# Sequence changes in a minibinder against KaiB

The target was the circadian clock protein KaiB from a Deltaproteobacteria bacterium.

Target sequence: MKPSKNSPATACEPFKFILFVAGQELNSVLAGENLRRLCQEHLPGRHSIEIIDVFQNMEIAFKNNIIITPTLIKVAPDPTVTIFGNLSDSKKLMHVLRP

Starting binder sequence: QSEKEAIREFIILIFDSVIGDDISLEKVRKNLKKAVKRYFPLFPDEVLDLFKELVRRAEEQIKKSDDEDIKRILEGLLKLFKEALKEVEERKKQ

Predicted starting complex, target first:
């Protein structure tokens, strides 16, 4: 009996995103909404999104060189990519999603 | 504890001017001057160290960036952080 590799969510390199936001600022909310929508549409079951509020996590934000928000970091798969802004222009994120 | 809270308020003041897609360098300059005036008398060494760190990190991120729009934003911020650092250094000598 061979193991099934057709199952969702077990691909060997899912996309991992960290989105740095500033509280409930409009562009931060838009970035989160846009990221979730695009990931669900193009990476269903193959992504994780961590949202970090810089005002509650200033040490983490400074460790990651966050000076402006919102800032998206794709941490996996390599290479690491940083995208600024609210992600209303989906072309920036779609470029990152292509292998 | 109250020092940590004051540094947080300082960082919030700076971030208020850099949040979003439409960063205003005039607002950033105003907020940096306000932050120096309000917090330097209370925590001078911590304000100095924070501005040194902001300069250092902006310089590093400019070197790592491939995006010209990102570089332009960061270079504008770097200039303002250096101006604020210079002001803090002058005040500390007095």
């Amino acid at each position: 009996m061979k193991p099934s590799k057709n199952s969702p969510a077990t691909a060997c390199e899912p996309f991992k995103f960290i989105l740095f936001v500033a509280g409930q600022e409009l562009n931060s909310v838009l970035a989160g909404e846009n990221l979730r929508r695009l990931c669900q549409e193009h990476l269903p079951g193959r992504h994780s999104i961590e949202i970090i509020d810089v005002f509650q996590n200033m040490e983490i934000a400074f460790k990651n060189n966050i000076i402006i928000t919102p800032t998206l970091i794709k941490v996996a798969p390599d290479p690491t990519v940083t995208i600024f802004g609210n992600l209303s222009d989906s072309k920036k994120l779609m470029h990152v999603l292509r292998p | 504890q109250s020092e940590k809270e004051a540094i947080r308020e300082f960082i919030i003041l700076i971030f208020d001017s850099v949040i979003g897609d439409d960063i205003s360098l005039e607002k950033v300059r105003k907020n940096l001057k306000k932050a120096v005036k309000r917090y330097f008398p209370l925590f001078p060494d911590e304000v100095l160290d924070l501005f040194k760190e902001l300069v250092r990190r902006a310089e590093e991120q400019i070197k790592k960036s491939d995006d010209e729009d990102i570089k332009r934003i960061l270079e504008g911020l770097l200039k303002l952080f250096k101006e604020a650092l210079k002001e803090v250094e002058e005040r500390k000598k007095q």

All structures and binding outcomes described here were computed rather than measured.

Round 1. Applied to the starting binder, Arg8His and Ile12Leu in helix 1 and Arg57Leu in helix 3 were together predicted to be neutral for binding. Neither version could be placed reliably on the target, so there were no contacts to compare. The starting design remained the reference, the best design so far.

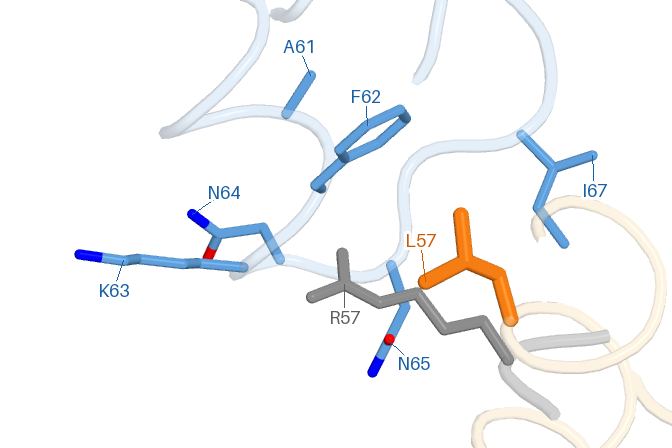
Arg57Leu near target Phe62, Asn65 and Ile67, with the old side chain gray, the new one orange and target residues blue. The close-ups each come from a single predicted structure, whose polar contacts are dashed; the text counts only contacts that most of the models share.

Round 2. Arg57Met, in helix 3, was likely an improvement. The binder now had a well-defined position, with Met57 against target Phe62, Asn65 and Ile67. A flexible, uncharged side chain probably suited this largely nonpolar patch better than arginine. Leucine had brought no such gain, but its branched shape or its companion changes could have been responsible. Met57 entered the reference.

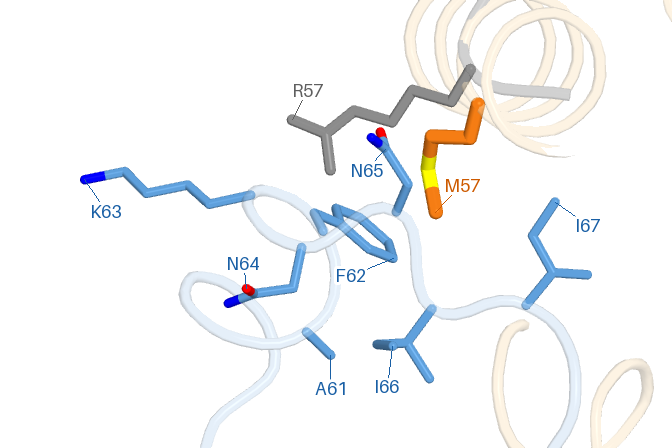
Arg57Met with target Phe62, Asn65, Ile66 and Ile67.

Round 3. With Ile11Tyr in helix 1 and the loop changes Ile19Ala and Ser65Ala, predicted binding improved. Tyr11 met target Met58 and Phe62 as isoleucine had, perhaps offering them a broader surface. Ala19 traded firm contact with target Glu25 for glancing contact with Ala22, Glu25 and Thr69, while Ala65 brushed target Phe84, where serine had made no lasting contact. The credit could not be divided, and all three were kept.

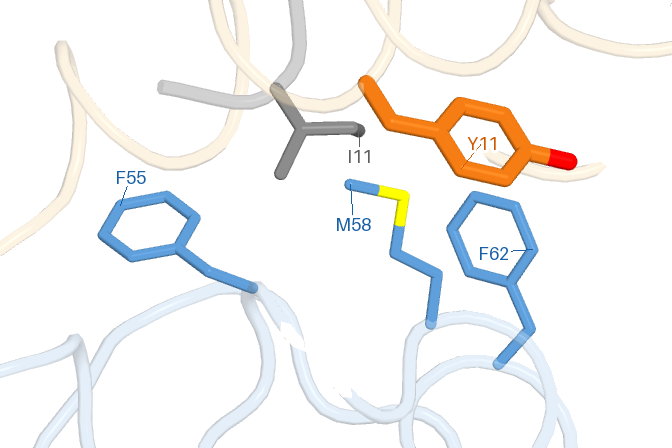
Ile11Tyr with target Phe55, Met58 and Phe62.

Round 4. The computed verdict on the loop change Gly20Asp was detrimental. Gly20 had formed a backbone-to-backbone hydrogen bond with target Thr69, whereas Asp20 only grazed target Glu25 and Asn27. Binder Val18 also lost target Ile67. Glycine allows backbone angles that other residues resist, so aspartate may have reshaped the loop, besides bringing negative charge near a glutamate. Gly20 stayed.

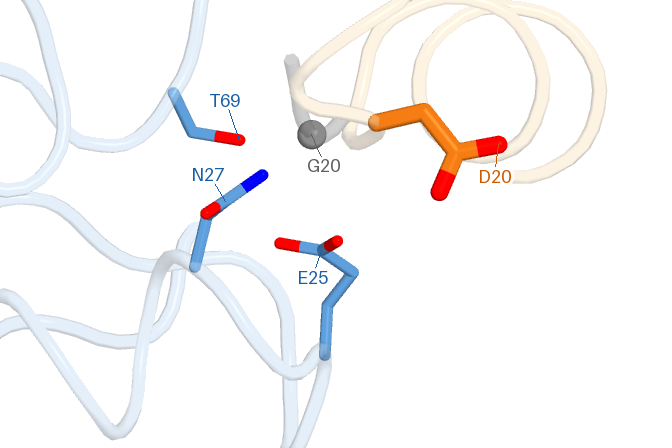
Gly20Asp with target Glu25, Asn27 and Thr69.

Round 5. The Gln61Ala variant, altered in helix 3, was expected to bind much as the reference did. Gln61 had hydrogen-bonded to the backbone of target Asn65 and rested against Asn65 and Phe84; alanine scarcely reached either. A new hydrogen bond from binder Arg56 to the backbone of target Phe62 may have compensated. The change was not kept.

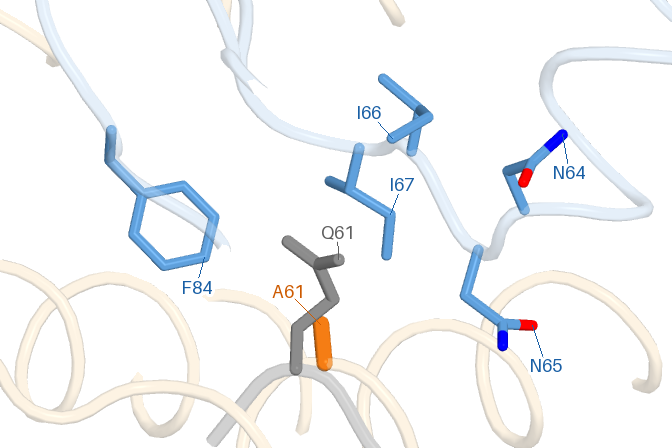
Gln61Ala with target Asn65, Ile67 and Phe84.

Round 6. For Arg8Ile in helix 1 with Ala58Val and Glu60Asp in helix 3, predicted affinity was compromised. Ile8 kept little of arginine's contact with target Met58. Binder Val58 pressed more closely on target Ile67 than alanine had, but binder Phe81 lost that residue, suggesting that the added bulk displaced a neighbour. Asp60 kept the contact with target Asn65 and added a hydrogen bond, evidently too little to rescue the set. None was kept.

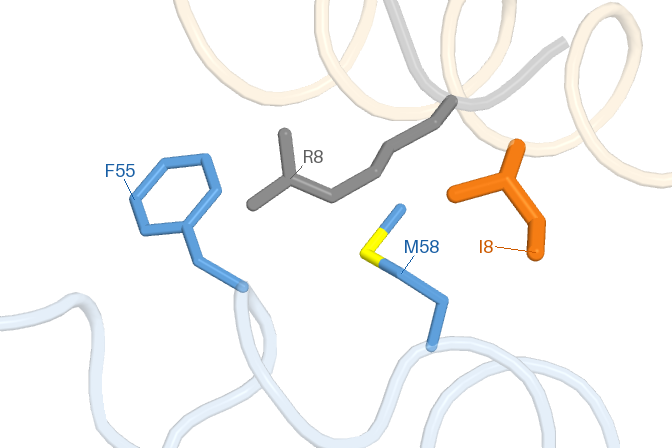
Arg8Ile with target Phe55 and Met58.

Round 7. Together, Phe15Leu in helix 1, Asp21Phe in the following loop and Gln61Phe in helix 3 were predicted to be detrimental to binding. Leu15 kept target Val54 and Ile67 but lost Phe55. Phe21 gave up aspartate's hydrogen bond to target Asn27 and moved to Ile68, Phe84 and Gly85. Phe61 still lay against target Asn65 and Phe84 but could not supply glutamine's hydrogen bond. Binder Val18 lost target Ile67, while Tyr11 gained target Ala61 and a hydrogen bond to the Ile66 backbone. The losses apparently outweighed the gains, and the reference stood.

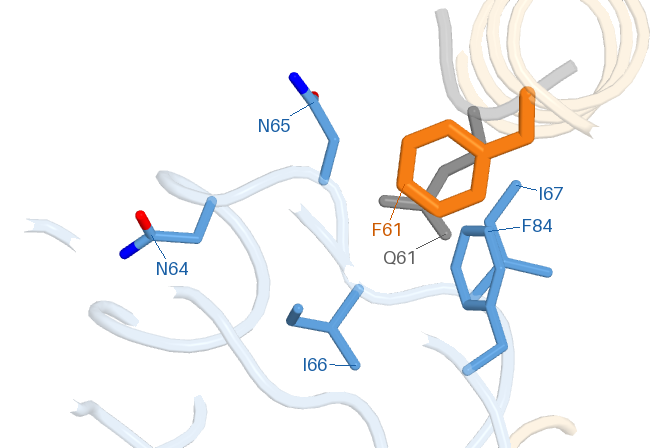
Gln61Phe with target Asn65, Ile67 and Phe84.

Round 8. The combination of Tyr11Lys in helix 1, Ala19Met in the loop and Leu74Phe in helix 4 was likely a setback. Lys11 held target Met58 but lost Phe62, and binder Arg8 slipped off Met58. The other two gained contact, Met19 with target Ala22 and Phe55, and Phe74 with target Ile67, Ile68 and Phe84. Replacing an aromatic ring with a charge on a nonpolar patch was a plausible cause, though it was not isolated. The set was dropped.

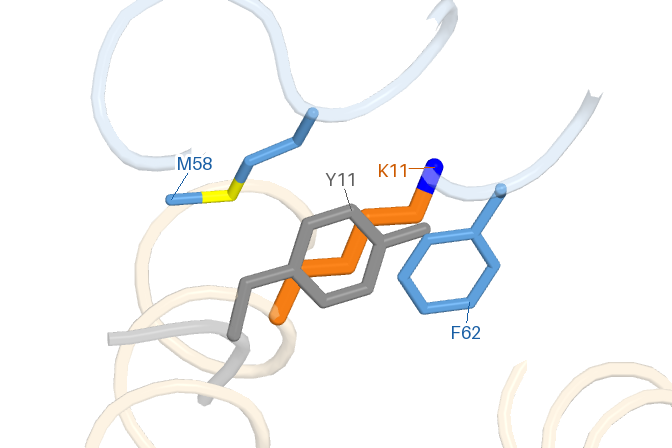
Tyr11Lys with target Met58 and Phe62.

Round 9. With Tyr11Leu and Phe15Arg in helix 1 and Asp21Asn in the loop, modelled binding weakened. Leu11 lost target Phe62, and Arg15 left the hydrophobic target residues Val54, Phe55 and Ile67 for Ala22 and Glu25. Asn21 hydrogen-bonded to target Asn86 and Ser88 instead of Asn27. Binder Arg8, Val18 and Leu50 also lost contacts, suggesting that the binder had shifted once its nonpolar anchors were altered. The reference was retained.

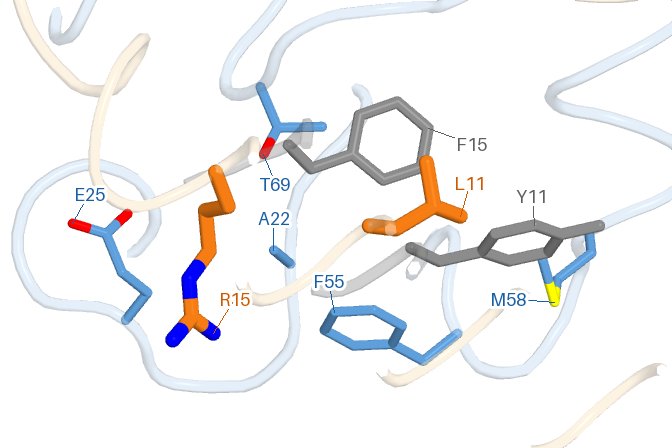
Phe15Arg and Tyr11Leu, with the old binder laid onto the new pose, near target Ala22, Glu25, Phe55 and Met58.

Round 10. Arg8Val in helix 1, Ile23Phe in the loop and Leu77Ala in helix 4 were evaluated together, and the computed verdict was detrimental. Val8 preserved the contact with target Met58. However, Phe23 lost isoleucine's hold on target Ile68, and Ala77 lost leucine's light contact with target Ile67 and Ile68. Binder Asp16 also came close to the like-charged target Glu25. Poorer nonpolar coverage and repulsion may both have contributed, and nothing was kept.

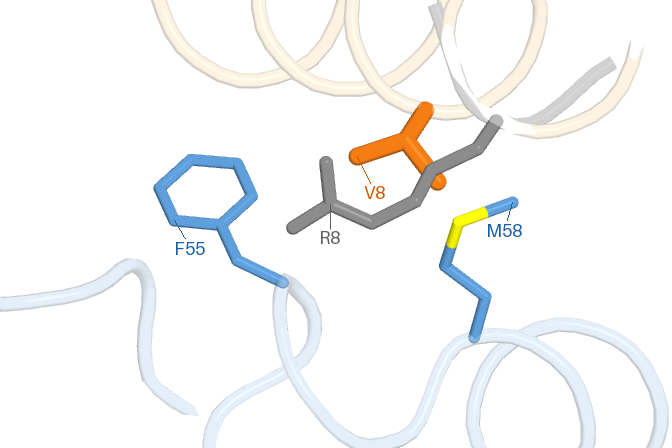
Arg8Val with target Phe55 and Met58.

Round 11. The Ile14Val variant, altered in helix 1, was expected to bind about as avidly as the reference. Neither side chain made lasting contact with the target, which probably made the missing carbon unimportant. Binder Gln61 gained a hydrogen bond to the backbone of target Ile67 without evident benefit. Ile14 stayed.

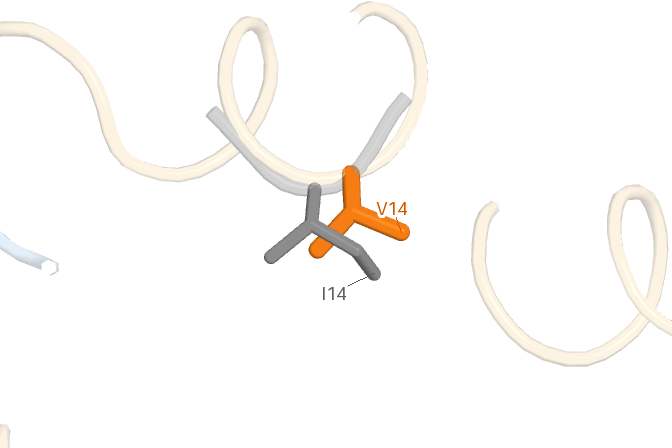
Ile14Val, with no target residue close enough to be drawn.

Round 12. For Lys4Arg, Ile12Arg and Phe15Ile, all in helix 1, predicted affinity was greatly improved. Position 4 stayed clear of the target, and Arg12 lay against target Phe55 as isoleucine had. Ile15 kept target Val54, Phe55 and Ile67 and added Thr69. Binder Ile7 gained target Met58, and Tyr11 gained target Ala61 and a hydrogen bond to the Ile66 backbone. In exchange, binder Val18, Asp21 and Ile23 lost packing with target Ile67, Asn27 and Ile68, respectively. The compact Ile15 may have let the helix settle better, but Tyr11 had made the same gains in round 7, so these alone could not explain the result. All three changes entered the reference.

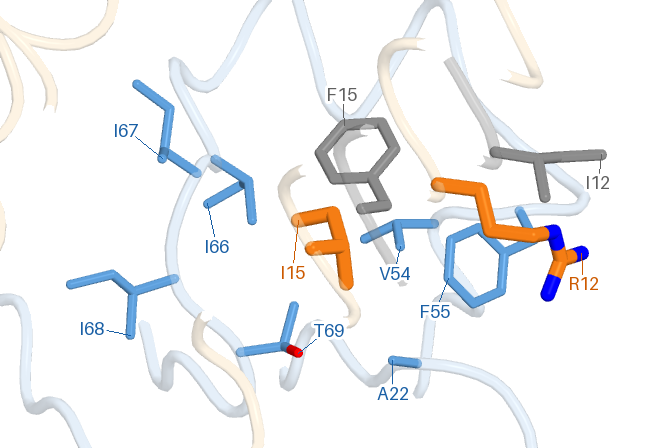
Phe15Ile and Ile12Arg with target Val54, Phe55, Ile67 and Thr69.

Round 13. Applied to this reference, Tyr11Gln and Arg12His in helix 1 and Arg56His in helix 3 were predicted to be strongly detrimental. Gln11 kept target Met58 and Phe62 but lost Val54, Ala61 and the Ile66 hydrogen bond. His12 still met target Phe55, while His56 lost arginine's hydrogen bond to target Asn65. Binder Met57 gained target Ile66, but Ile15 lost target Ile67 and Ala19 lost a backbone hydrogen bond to target Asn27. Shorter side chains at 11 and 56 probably loosened the fit of both helices. The set was discarded.

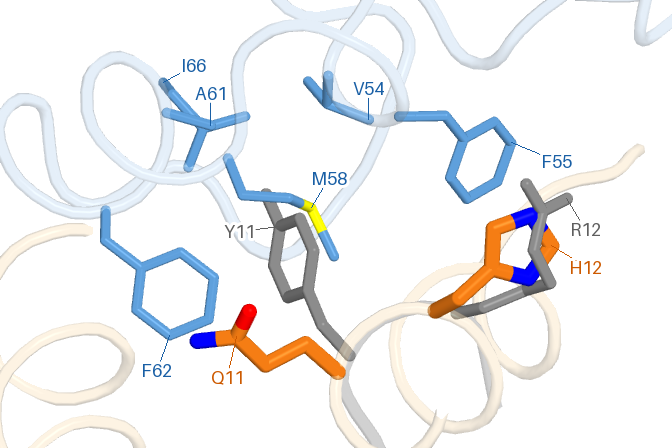
Tyr11Gln and Arg12His with target Phe55, Met58, Phe62 and Ile66.

Round 14. Leu42Lys, in helix 2, was likely a setback. Neither residue engaged the target, yet binder Ile15 lost target Thr69, Glu53 lost target Phe62, and Ala19 lost its hydrogen bond to target Asn27. The effect seemed indirect: lysine may have disturbed the packing that positioned the binding helices. Leu42 stayed.

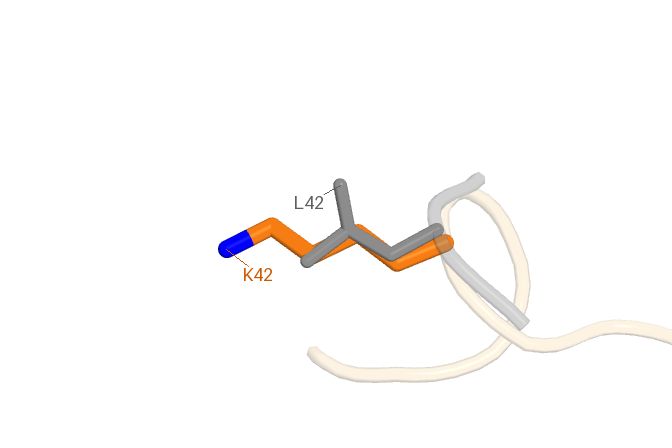
Leu42Lys, with no target residue near enough to appear.

Round 15. With Arg12Lys and Asp16Glu in helix 1 and Lys64Leu in helix 3, predicted binding held steady. The first two conserved both charge and contact with target Phe55, close at position 12 and slight at 16. Leu64 kept target Thr82 and added Phe84, and binder Gln61 gained a hydrogen bond to the backbone of target Ile68. The extra contacts brought no clear advantage, and the reference was unchanged.

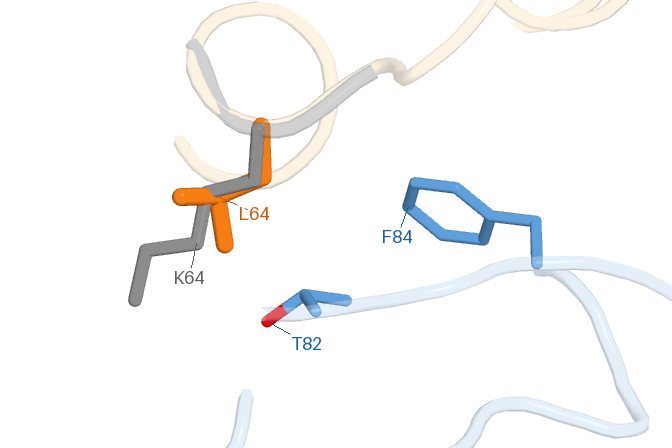
Lys64Leu with target Thr82 and Phe84.

Round 16. For Tyr11Ile and Ile15Phe in helix 1 with Leu54Met in helix 3, the computed verdict was strongly detrimental. The first two restored the starting residues. Ile11 kept target Met58 and Phe62 but lost Val54, Ala61 and the Ile66 hydrogen bond, while Phe15 lost target Thr69. Binder Met54, like leucine, only skimmed target Ile67. This pointed to the value of Tyr11 and Ile15 without separating them, and the changes were discarded.

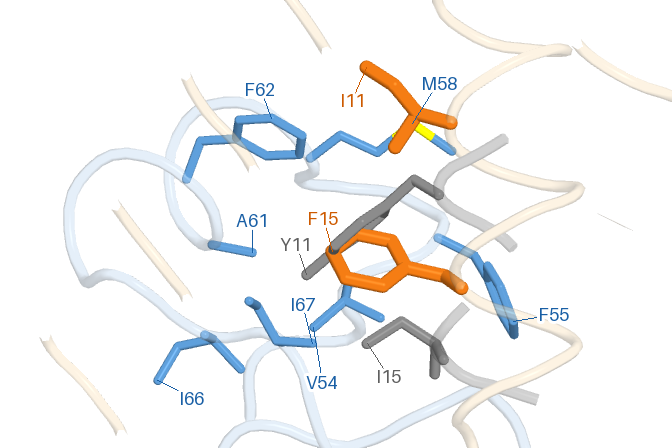
Ile15Phe and Tyr11Ile with target Val54, Phe55, Met58, Phe62 and Ile67.

The best design was the one from round 12, carrying Lys4Arg, Ile11Tyr, Ile12Arg, Phe15Ile, Ile19Ala, Arg57Met and Ser65Ala. It had a confidently modelled interface and was predicted to bind far better than the start.

Final binder sequence: QSEREAIREFYRLIIDSVAGDDISLEKVRKNLKKAVKRYFPLFPDEVLDLFKELVRMAEEQIKKADDEDIKRILEGLLKLFKEALKEVEERKKQ

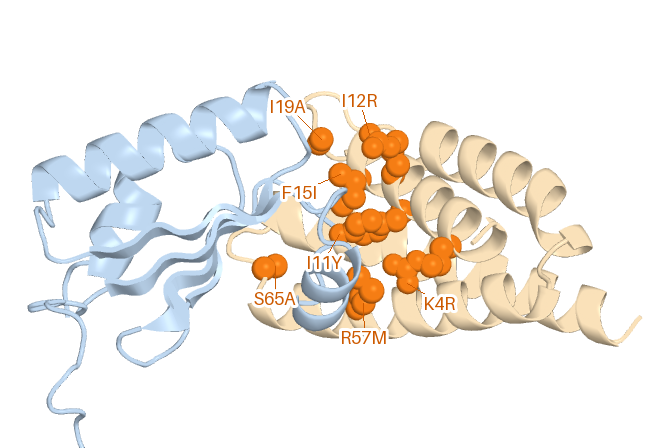
The final complex, with the target pale blue, the binder pale orange and side chains that differ from the start as orange spheres.

Against this target, the predictions favored a close nonpolar fit to KaiB Val54, Phe55, Met58, Phe62 and Ile67. On the binder, that meant tyrosine at 11, supplying a ring and a backbone hydrogen bond, compact isoleucine at 15 and flexible methionine at 57. Only Met57 was tested alone. Arginine or lysine at 12 could cover target Phe55, and binder Ile70 and Leu74 extended the nonpolar surface to target Ile68.

Polar contacts bordered this core in the favored model: binder Ala19 and Asp21 hydrogen-bonded to target Asn27, Arg56 and Gln61 to target Asn65, and Asp66 and Asp67 formed salt bridges with target Lys92. Of these, Gln61 appeared dispensable, and the salt bridges went untested. The predictions argued against giving up Tyr11, whose every replacement fell in a losing set, and against aspartate at Gly20 or lysine at Leu42. Nor did they reliably reward larger hydrophobic residues, whose new contacts often came with losses elsewhere.